Fitting an Antibody Fv to a Bacteroidota Toxin

This site on a Bacteroidota toxin poses a mixed chemical problem: positively charged lysines and arginines lie among hydrophobic side chains and loop backbone. A binder has to accommodate charge, shape and hydrogen bonding together.

Target sequence, possibly a single domain: MTKEEVELFLQEFRAKISANIGGVGIIIKRERTANLQTMLDLELTNVTVREHLKNLSYKDYYKGPAKDSNGGADLWEFGKKIKNKEIYIKITLGSFGKPVICISFHYPVRPIKYPLK

Starting Fv: VH: QVQLVETGGGLVQPGGSLRLSCEASEIIIEDYDMTWVRQAPGKGLEWVSLIDSNGTISLSDSLKGRFTVSRDNSKNTMNLEMNSLRAGDTAVYYCARDGLIYDYALDVWGQGTTVTVSS VL: AIQLTQSPSSLSASVGDRVTITCQATHDKISPANWYQQKPGKAPKLLIYDTNNLQTGVPSRFSGSGFGTTFTFTISSLQPEDIATYFCHQPGYNGTIFGPGTKVEIK

In silico complex, binder last:
Amino acid sequence: MTKEEVELFLQEFRAKISANIGGVGIIIKRERTANLQTMLDLELTNVTVREHLKNLSYKDYYKGPAKDSNGGADLWEFGKKIKNKEIYIKITLGSFGKPVICISFHYPVRPIKYPLK
Amino acid sequence: QVQLVETGGGLVQPGGSLRLSCEASEIIIEDYDMTWVRQAPGKGLEWVSLIDSNGTISLSDSLKGRFTVSRDNSKNTMNLEMNSLRAGDTAVYYCARDGLIYDYALDVWGQGTTVTVSS
Amino acid sequence: AIQLTQSPSSLSASVGDRVTITCQATHDKISPANWYQQKPGKAPKLLIYDTNNLQTGVPSRFSGSGFGTTFTFTISSLQPEDIATYFCHQPGYNGTIFGPGTKVEIK
Repeated sequence: MTKEEVELFLQEFRAKISANIGGVGIIIKRERTANLQTMLDLELTNVTVREHLKNLSYKDYYKGPAKDSNGGADLWEFGKKIKNKEIYIKITLGSFGKPVICISFHYPVRPIKYPLK
Repeated sequence: QVQLVETGGGLVQPGGSLRLSCEASEIIIEDYDMTWVRQAPGKGLEWVSLIDSNGTISLSDSLKGRFTVSRDNSKNTMNLEMNSLRAGDTAVYYCARDGLIYDYALDVWGQGTTVTVSS
Repeated sequence: AIQLTQSPSSLSASVGDRVTITCQATHDKISPANWYQQKPGKAPKLLIYDTNNLQTGVPSRFSGSGFGTTFTFTISSLQPEDIATYFCHQPGYNGTIFGPGTKVEIK
């Protein structure tokens, strides 16, 4: 992936959030135990996580797009230092007219590479 | 439906070599993290190696220098080169796919190929 | 070294019994756990991913839970076809780690 391709994805991702597409703009999968534990550990709320996700840049890019084995929209993977901890982030644009989705927001279990840094 | 098929197992003498192949159908192997896992007779599962979608390779520390993993995207296969084989390498070798949706779960497994190392 | 333990190592129960298997990590890192079923002579099959999510096609009698370094796998009502060995699994920085397995049999 090039810088320009990642920036185009992030532009669309941010646009759907800001326009509150699907009513809320973004769904954060808090029911995933790793996401909830990380958010509690770092004292983050849905609001603060939303702001961190809107601030992703191409330098945070790790991998993607990749096919969702469950048939959903393509998966994009990022890493970002938040409160001095490296956080693994997996996001998708979701379906047309529906919110974007943050599937993963937790400590990495494998090393994150930053090919555009 | 997604399938993984391992080939190349067999009987080999200590010090010998084998090459295992994992061929995927209904998916492009390059799009996923792919894993080799082995299971000695009557034992549990042991991770062997990983090749991620970027082509980055990880190998179990105890197998470095003897085993090599690779991917041939034109044939849609993952390969395991095994050298300097010894009795402790006797196992069923599985290839498996990381489904990626909820991080690092092996959602598709092959049926395995048996490697037997004996004199 | 990072390890997973499983308890019990084997169990025998009657059809309809509730079965619980515990997986314990020796590290303090936040990580999900996955659970696999392996029937005799067969490849492992993913049942539970991300600690508490059922893989597609897995019966609802299977469940998972966990927080921190302790994870639990439950069969709410044991069926004859559930005779298998069950493995917990965590991904790690240098590869993946499997528990030693728990053999489940019918009395």

All structures and binding effects here are computed predictions, not laboratory measurements. H: and L: mark the binder's heavy and light chains, unprefixed residues belong to the target, and numbering is sequential along each chain. Each candidate is compared with the parent, the best design so far.

1. Problem: In CDR-L3, L:Gly92 grazes Val109 and Arg110, while L:Tyr93 packs against Pro108, Val109 and Arg110. What's the likely effect of L:G92I + L:Y93W?

Solution: Likely a gain in binding, and this candidate becomes the parent. L:Trp93 extends the packing to Pro111 and forms a backbone-to-backbone hydrogen bond with Val109, while L:Ile92 makes only light contact. The larger ring probably suits this proline-rich loop, though neither edit is tested alone.

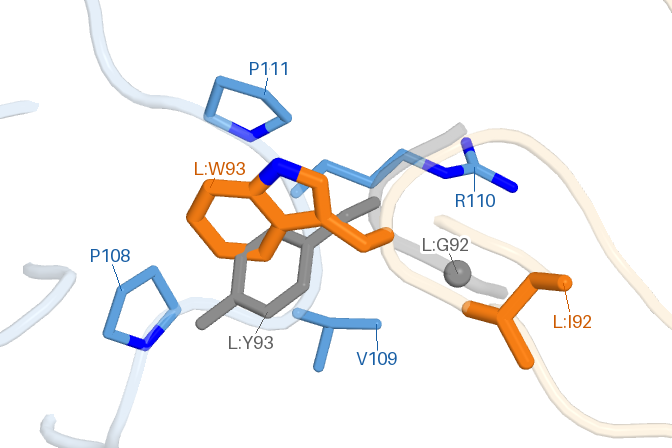
L:G92I + L:Y93W beside Pro108 to Pro111, with old side chains gray, new ones orange and target residues blue. These views use one predicted model apiece and draw its polar contacts as dashes; some don't hold up in repeat predictions, and the text doesn't count them.

2. Problem: H:Tyr102 in CDR-H3 now has no steady contact, and L:Trp93 covers Pro108 to Pro111. What does H:Y102W + L:W93E do to binding?

Solution: It is predicted to impair binding, so the parent stays. H:Trp102 only brushes Arg32, Asn70 and Lys90, and L:Glu93 retains just Pro111. A carboxylate is probably a poor substitute for a broad ring here.

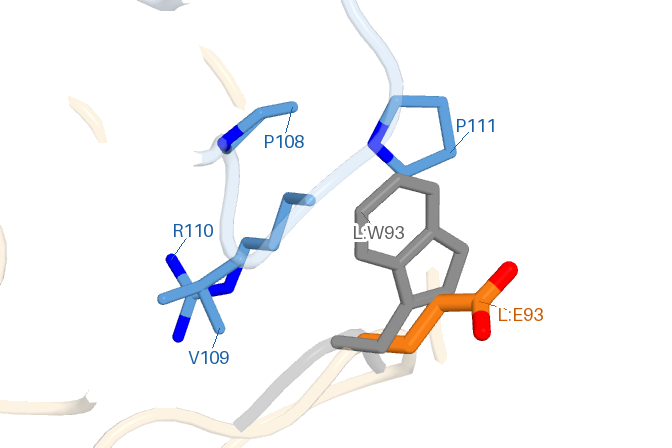
L:W93E beside Pro108, Val109, Arg110 and Pro111.

3. Problem: H:Tyr104 packs on Val109 and Arg110, while H:Tyr102 lacks a steady partner. Does H:Y102R + H:Y104Q reduce predicted affinity?

Solution: Yes, and the parent is kept. The binder shifts position, and H:Arg102 forms a salt bridge with Glu77 and packs on Tyr62 and Tyr88. H:Gln104 barely reaches the tyrosine's partners, and the lost aromatic packing may outweigh the new contacts.

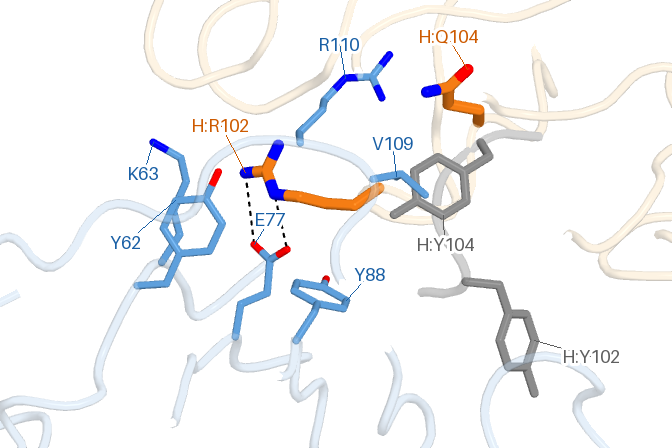
H:Y102R + H:Y104Q near Tyr62, Glu77, Tyr88, Val109 and Arg110, with the old binder overlaid on the new pose.

4. Problem: H:Asp33 in CDR-H1 lightly touches Lys63 and Arg110, and H:Leu50 in CDR-H2 grazes Arg110. With H:D33N + H:L50R, is binding tightened or loosened?

Solution: Loosened, by the look of the model, so the parent stands. H:Asn33 only brushes Lys63, while H:Arg50 packs on Arg110 and brings positive charge close to both residues. Removing an acid and adding a base probably creates repulsion.

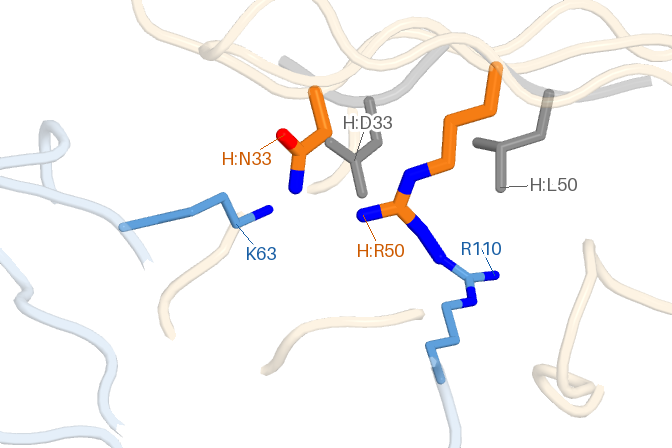
H:D33N + H:L50R near Lys63 and Arg110.

5. Problem: L:Ile92 skims Val109 and Arg110, and L:Trp93 lies along Pro108 to Pro111. Would you expect L:I92H + L:W93F to help the binder engage?

Solution: No, it should hinder engagement, and both edits are dropped. L:His92 grazes Val109, while L:Phe93 loses the close packing and the backbone hydrogen bond. Aromatic character alone seems insufficient at L:93.

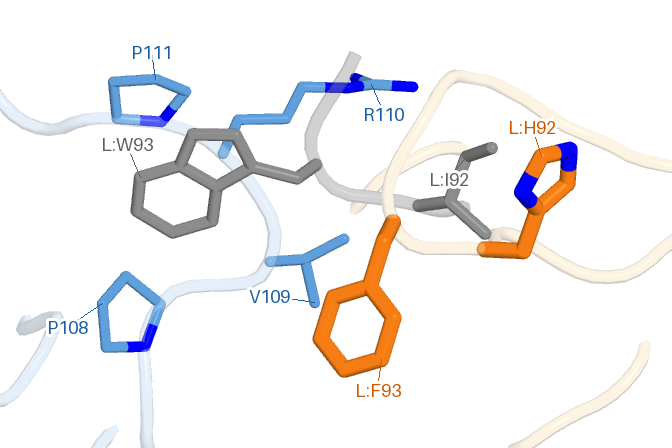
L:I92H + L:W93F beside Pro108 to Pro111.

6. Problem: H:Leu100 packs on Ala66 and hydrogen-bonds through its backbone to Lys90, while H:Tyr104 rests on Val109 and Arg110. What's the likely effect of H:L100N + H:Y104W?

Solution: Likely a gain in binding, and both edits carry forward. The old contacts persist, H:Asn100 adds a hydrogen bond to the Lys67 backbone, and H:Trp104 also reaches Tyr88. The H:Gly99 and H:Ile101 backbones gain bonds to Ser69 and Arg32 respectively, suggesting that the amide and larger ring together seat CDR-H3 better.

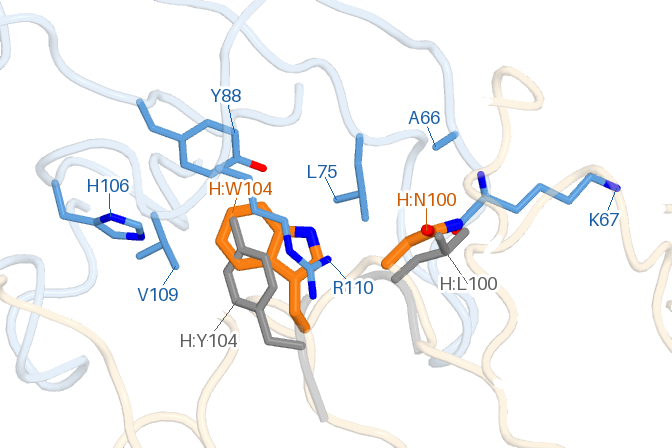
H:L100N + H:Y104W near Ala66, Lys67, Tyr88, Val109 and Arg110.

7. Problem: H:Thr56 grazes Lys113, and the L:Gly95 backbone hydrogen-bonds to Arg110. What does H:T56S + L:G95S do to binding?

Solution: It is predicted to impair binding, leaving the parent in place. H:Ser56 hydrogen-bonds to Lys113, but L:Ser95 has no steady contact, and L:Ile92 also loses a backbone bond to Arg110. Glycine may permit a loop shape that serine disfavors.

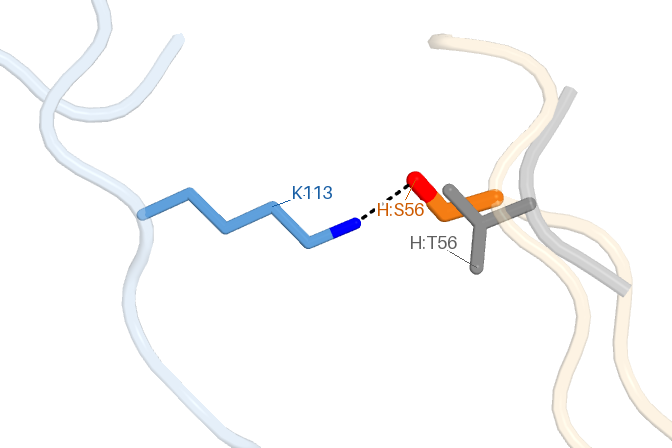
H:T56S near Lys113.

8. Problem: H:Ser53 brushes Lys63, and L:Ser31 in CDR-L1 brushes Val109. Does H:S53A + L:S31A reduce predicted affinity?

Solution: Yes, so neither edit is kept. L:Ala31 packs on Val109, while H:Ala53 loses touch with the target. Hydrogen bonds to Lys90 and Glu31 disappear elsewhere, but the local contacts do not explain why.

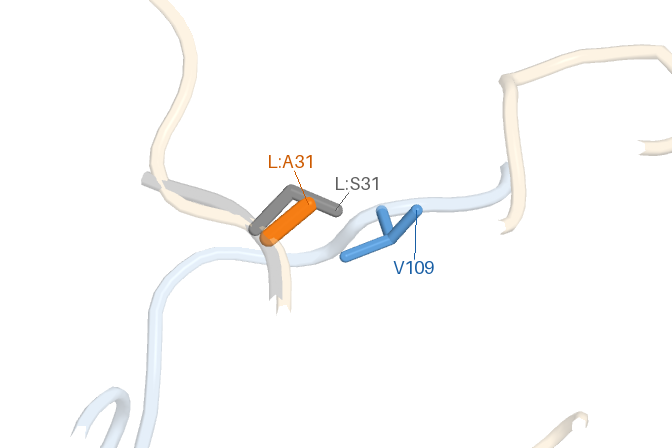
L:S31A beside Val109.

9. Problem: H:Trp104 packs on Tyr88, Val109 and Arg110, and L:Thr96 just touches Arg110. With H:W104Y + L:T96D, is binding tightened or loosened?

Solution: Loosened, according to the prediction, and the parent remains. L:Asp96 forms a salt bridge with Arg110, but H:Tyr104 misses Tyr88, and CDR-H3 loses backbone bonds to Ser69 and Arg32. The larger ring may help hold that loop in place.

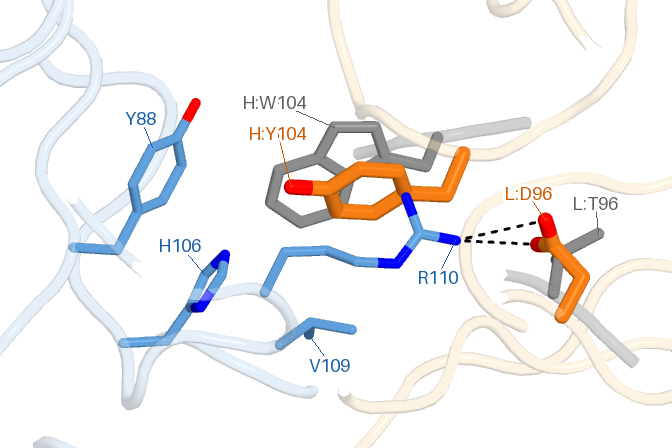
H:W104Y + L:T96D near Tyr88, His106, Val109 and Arg110.

10. Problem: H:Leu50 grazes Arg110, while L:Asp50 in CDR-L2 packs on Arg32 and forms a salt bridge with it. Would you expect H:L50V + L:D50P to help engagement?

Solution: No, it should hinder engagement severely, so the parent stays. H:Val50 has no steady contact, and L:Pro50 keeps the packing without the salt bridge. Proline's lack of charge and rigid backbone may both matter, though the valine could share the cost.

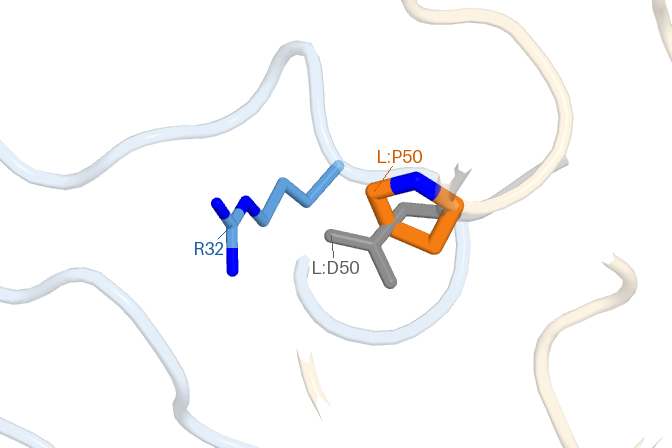
L:D50P beside Arg32.

11. Problem: H:Ile101 packs on Asp68, Leu75 and Ile103 and bonds through its backbone to Arg32, while L:Asn52 hydrogen-bonds to the Glu31 backbone. What's the likely effect of H:I101W + L:N52H?

Solution: Likely a loss in binding, and the edits are discarded. H:Trp101 keeps the packing and reaches Lys29 but loses the Arg32 bond, and L:His52 bonds to Thr33 instead of Glu31. The bulky ring may displace the loop's backbone.

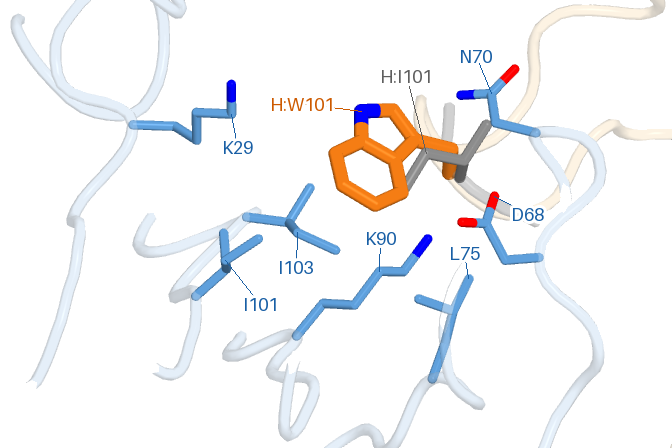
H:I101W near Lys29, Asp68, Leu75 and Ile103.

12. Problem: H:Arg97 brushes Ser69, and the H:Tyr102 backbone now hydrogen-bonds to Lys90. What does H:R97K + H:Y102Q do to binding?

Solution: It is predicted to impair binding, so the parent is unchanged. H:Lys97 has no steady contact, H:Gln102 only grazes Arg32, and H:Gly99 lets go of Ser69. The original residues may support the shape of CDR-H3.

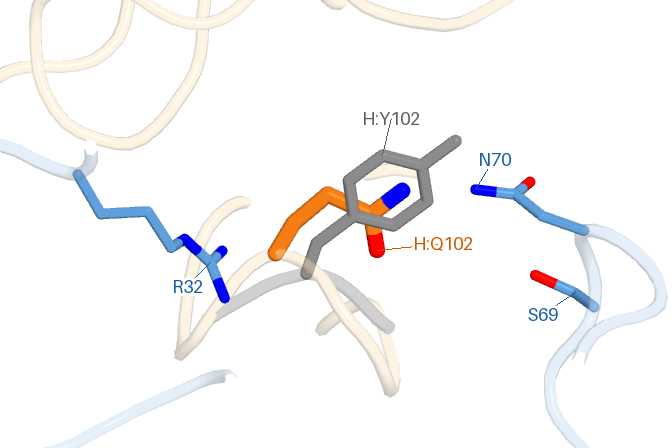
H:Y102Q near Arg32, Ser69 and Asn70.

13. Problem: L:Asp50 packs and pairs its charge with Arg32, while L:Thr96 barely reaches Arg110. Does L:D50E + L:T96S reduce predicted affinity?

Solution: No, it raises it, giving a new parent. L:Ser96 hydrogen-bonds to Arg110, perhaps because the smaller side chain positions its hydroxyl more freely. L:Glu50 packs on Arg32 without a salt bridge, so that bridge seems dispensable, although the negative charge may still help.

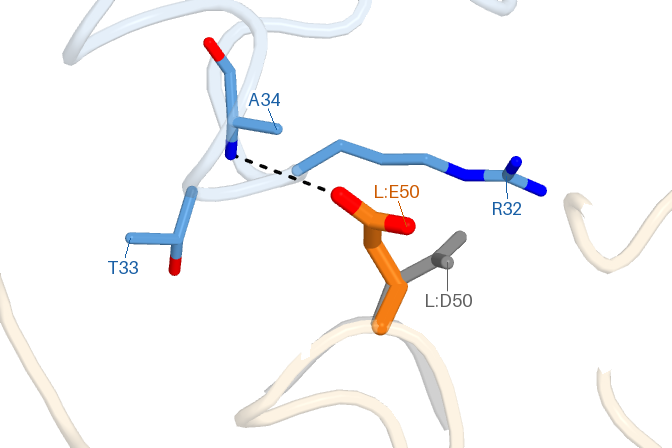
L:D50E near Arg32, Thr33 and Ala34.

14. Problem: H:Ser53 grazes Lys63, while H:Ile101 packs on Asp68, Leu75 and Ile103 and bonds to Arg32. With H:S53E + H:I101F, is binding tightened or loosened?

Solution: Greatly loosened, by the look of the model, and the parent holds. H:Glu53 takes over a salt bridge to Lys63 from H:Asp52, and others appear at Arg110 and Lys113. However, H:Phe101 makes only a backbone bond to Lys90, and the H:Gly99 bonds to Ser69 vanish. As with tryptophan, a ring seems to fit poorly here.

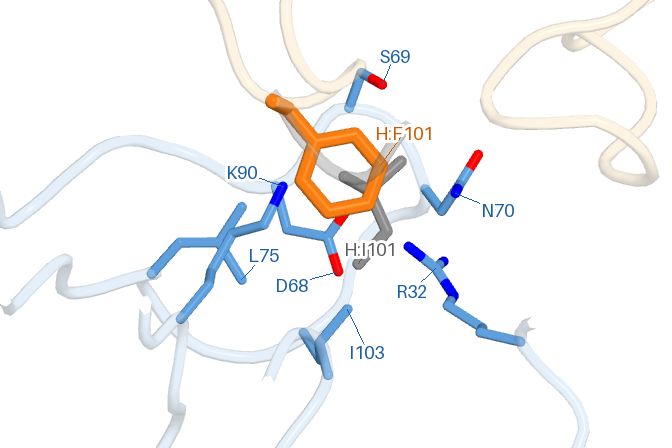
H:I101F near Arg32, Asp68, Leu75, Lys90 and Ile103.

15. Problem: H:Asp33 lightly touches Lys63, and L:Pro32 lightly touches Val109. Would you expect H:D33P + L:P32I to help engagement?

Solution: No, it should hinder engagement, and neither edit carries forward. H:Pro33 has no steady contact, L:Ile32 grazes Ala34, and L:Ile30 loses its packing on Ala34. Adding and removing prolines may reshape these loops, and losing an acid near Lys63 may also cost something.

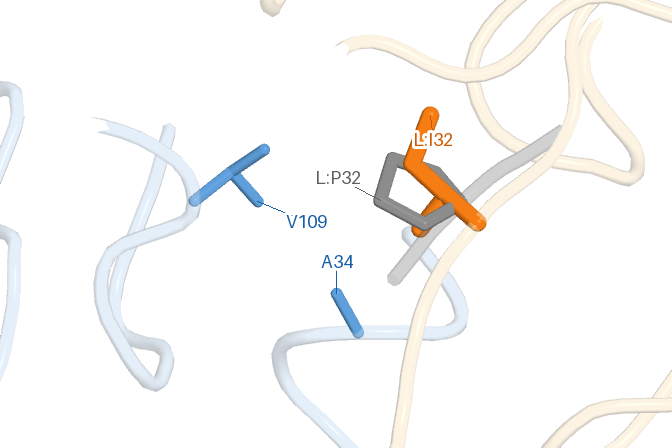
L:P32I near Ala34 and Val109.

16. Problem: H:Asn100 hydrogen-bonds to the Lys67 backbone and to Lys90, while H:Asp103 forms a salt bridge with Lys90 and hydrogen-bonds to Ser104 and His106. What's the likely effect of H:N100L + H:D103E?

Solution: Likely a large loss in binding, so the parent stays. H:Glu103 keeps those partners and adds a salt bridge to Arg32. H:Leu100 packs on Ala66 but loses the Lys67 bond, and H:Gly99 releases Ser69. The missing amide and longer acid may together unseat CDR-H3.

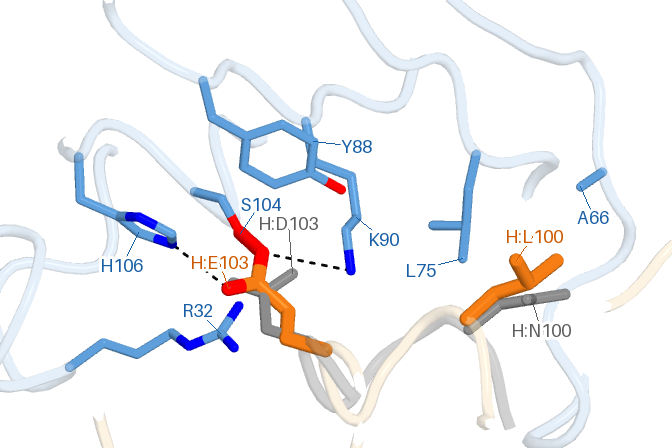
H:N100L + H:D103E near Arg32, Ala66, Lys90, Ser104 and His106.

The best design is candidate 13, which carries H:L100N + H:Y104W + L:D50E + L:G92I + L:Y93W + L:T96S. It is predicted to bind far better than the starting Fv, with a confidently modelled interface.

Final Fv: VH: QVQLVETGGGLVQPGGSLRLSCEASEIIIEDYDMTWVRQAPGKGLEWVSLIDSNGTISLSDSLKGRFTVSRDNSKNTMNLEMNSLRAGDTAVYYCARDGNIYDWALDVWGQGTTVTVSS VL: AIQLTQSPSSLSASVGDRVTITCQATHDKISPANWYQQKPGKAPKLLIYETNNLQTGVPSRFSGSGFGTTFTFTISSLQPEDIATYFCHQPIWNGSIFGPGTKVEIK

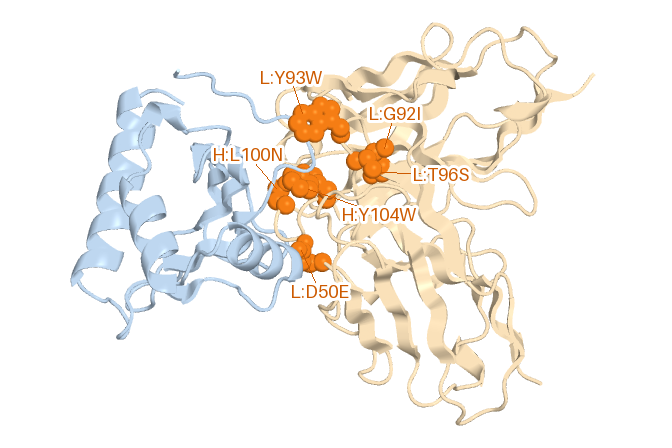
The final complex, with the target pale blue, the binder pale orange and side chains that differ from the start as orange spheres.

What does this target want? Because edits came in pairs, single-position preferences are inferences. The predictions favor tryptophans at L:93 and H:104, covering the Pro108 to Pro111 loop and Tyr88. In CDR-H3, they favor glycine at H:99 against Ser69, an amide at H:100 for the Lys67 backbone, a branched aliphatic at H:101 against Leu75 and Ile103, and a short acid at H:103 for Lys90. In the light chain, they favor glycine at L:95 and a small hydroxyl at L:96 for Arg110, and glutamate at L:50 beside Arg32.

The predictions disfavor smaller side chains at the tryptophan positions, rings at H:101, proline at L:50 or H:33, and added positive charge near Lys63 and Arg110. Extra salt bridges do not make up for lost packing and backbone hydrogen bonds in these models.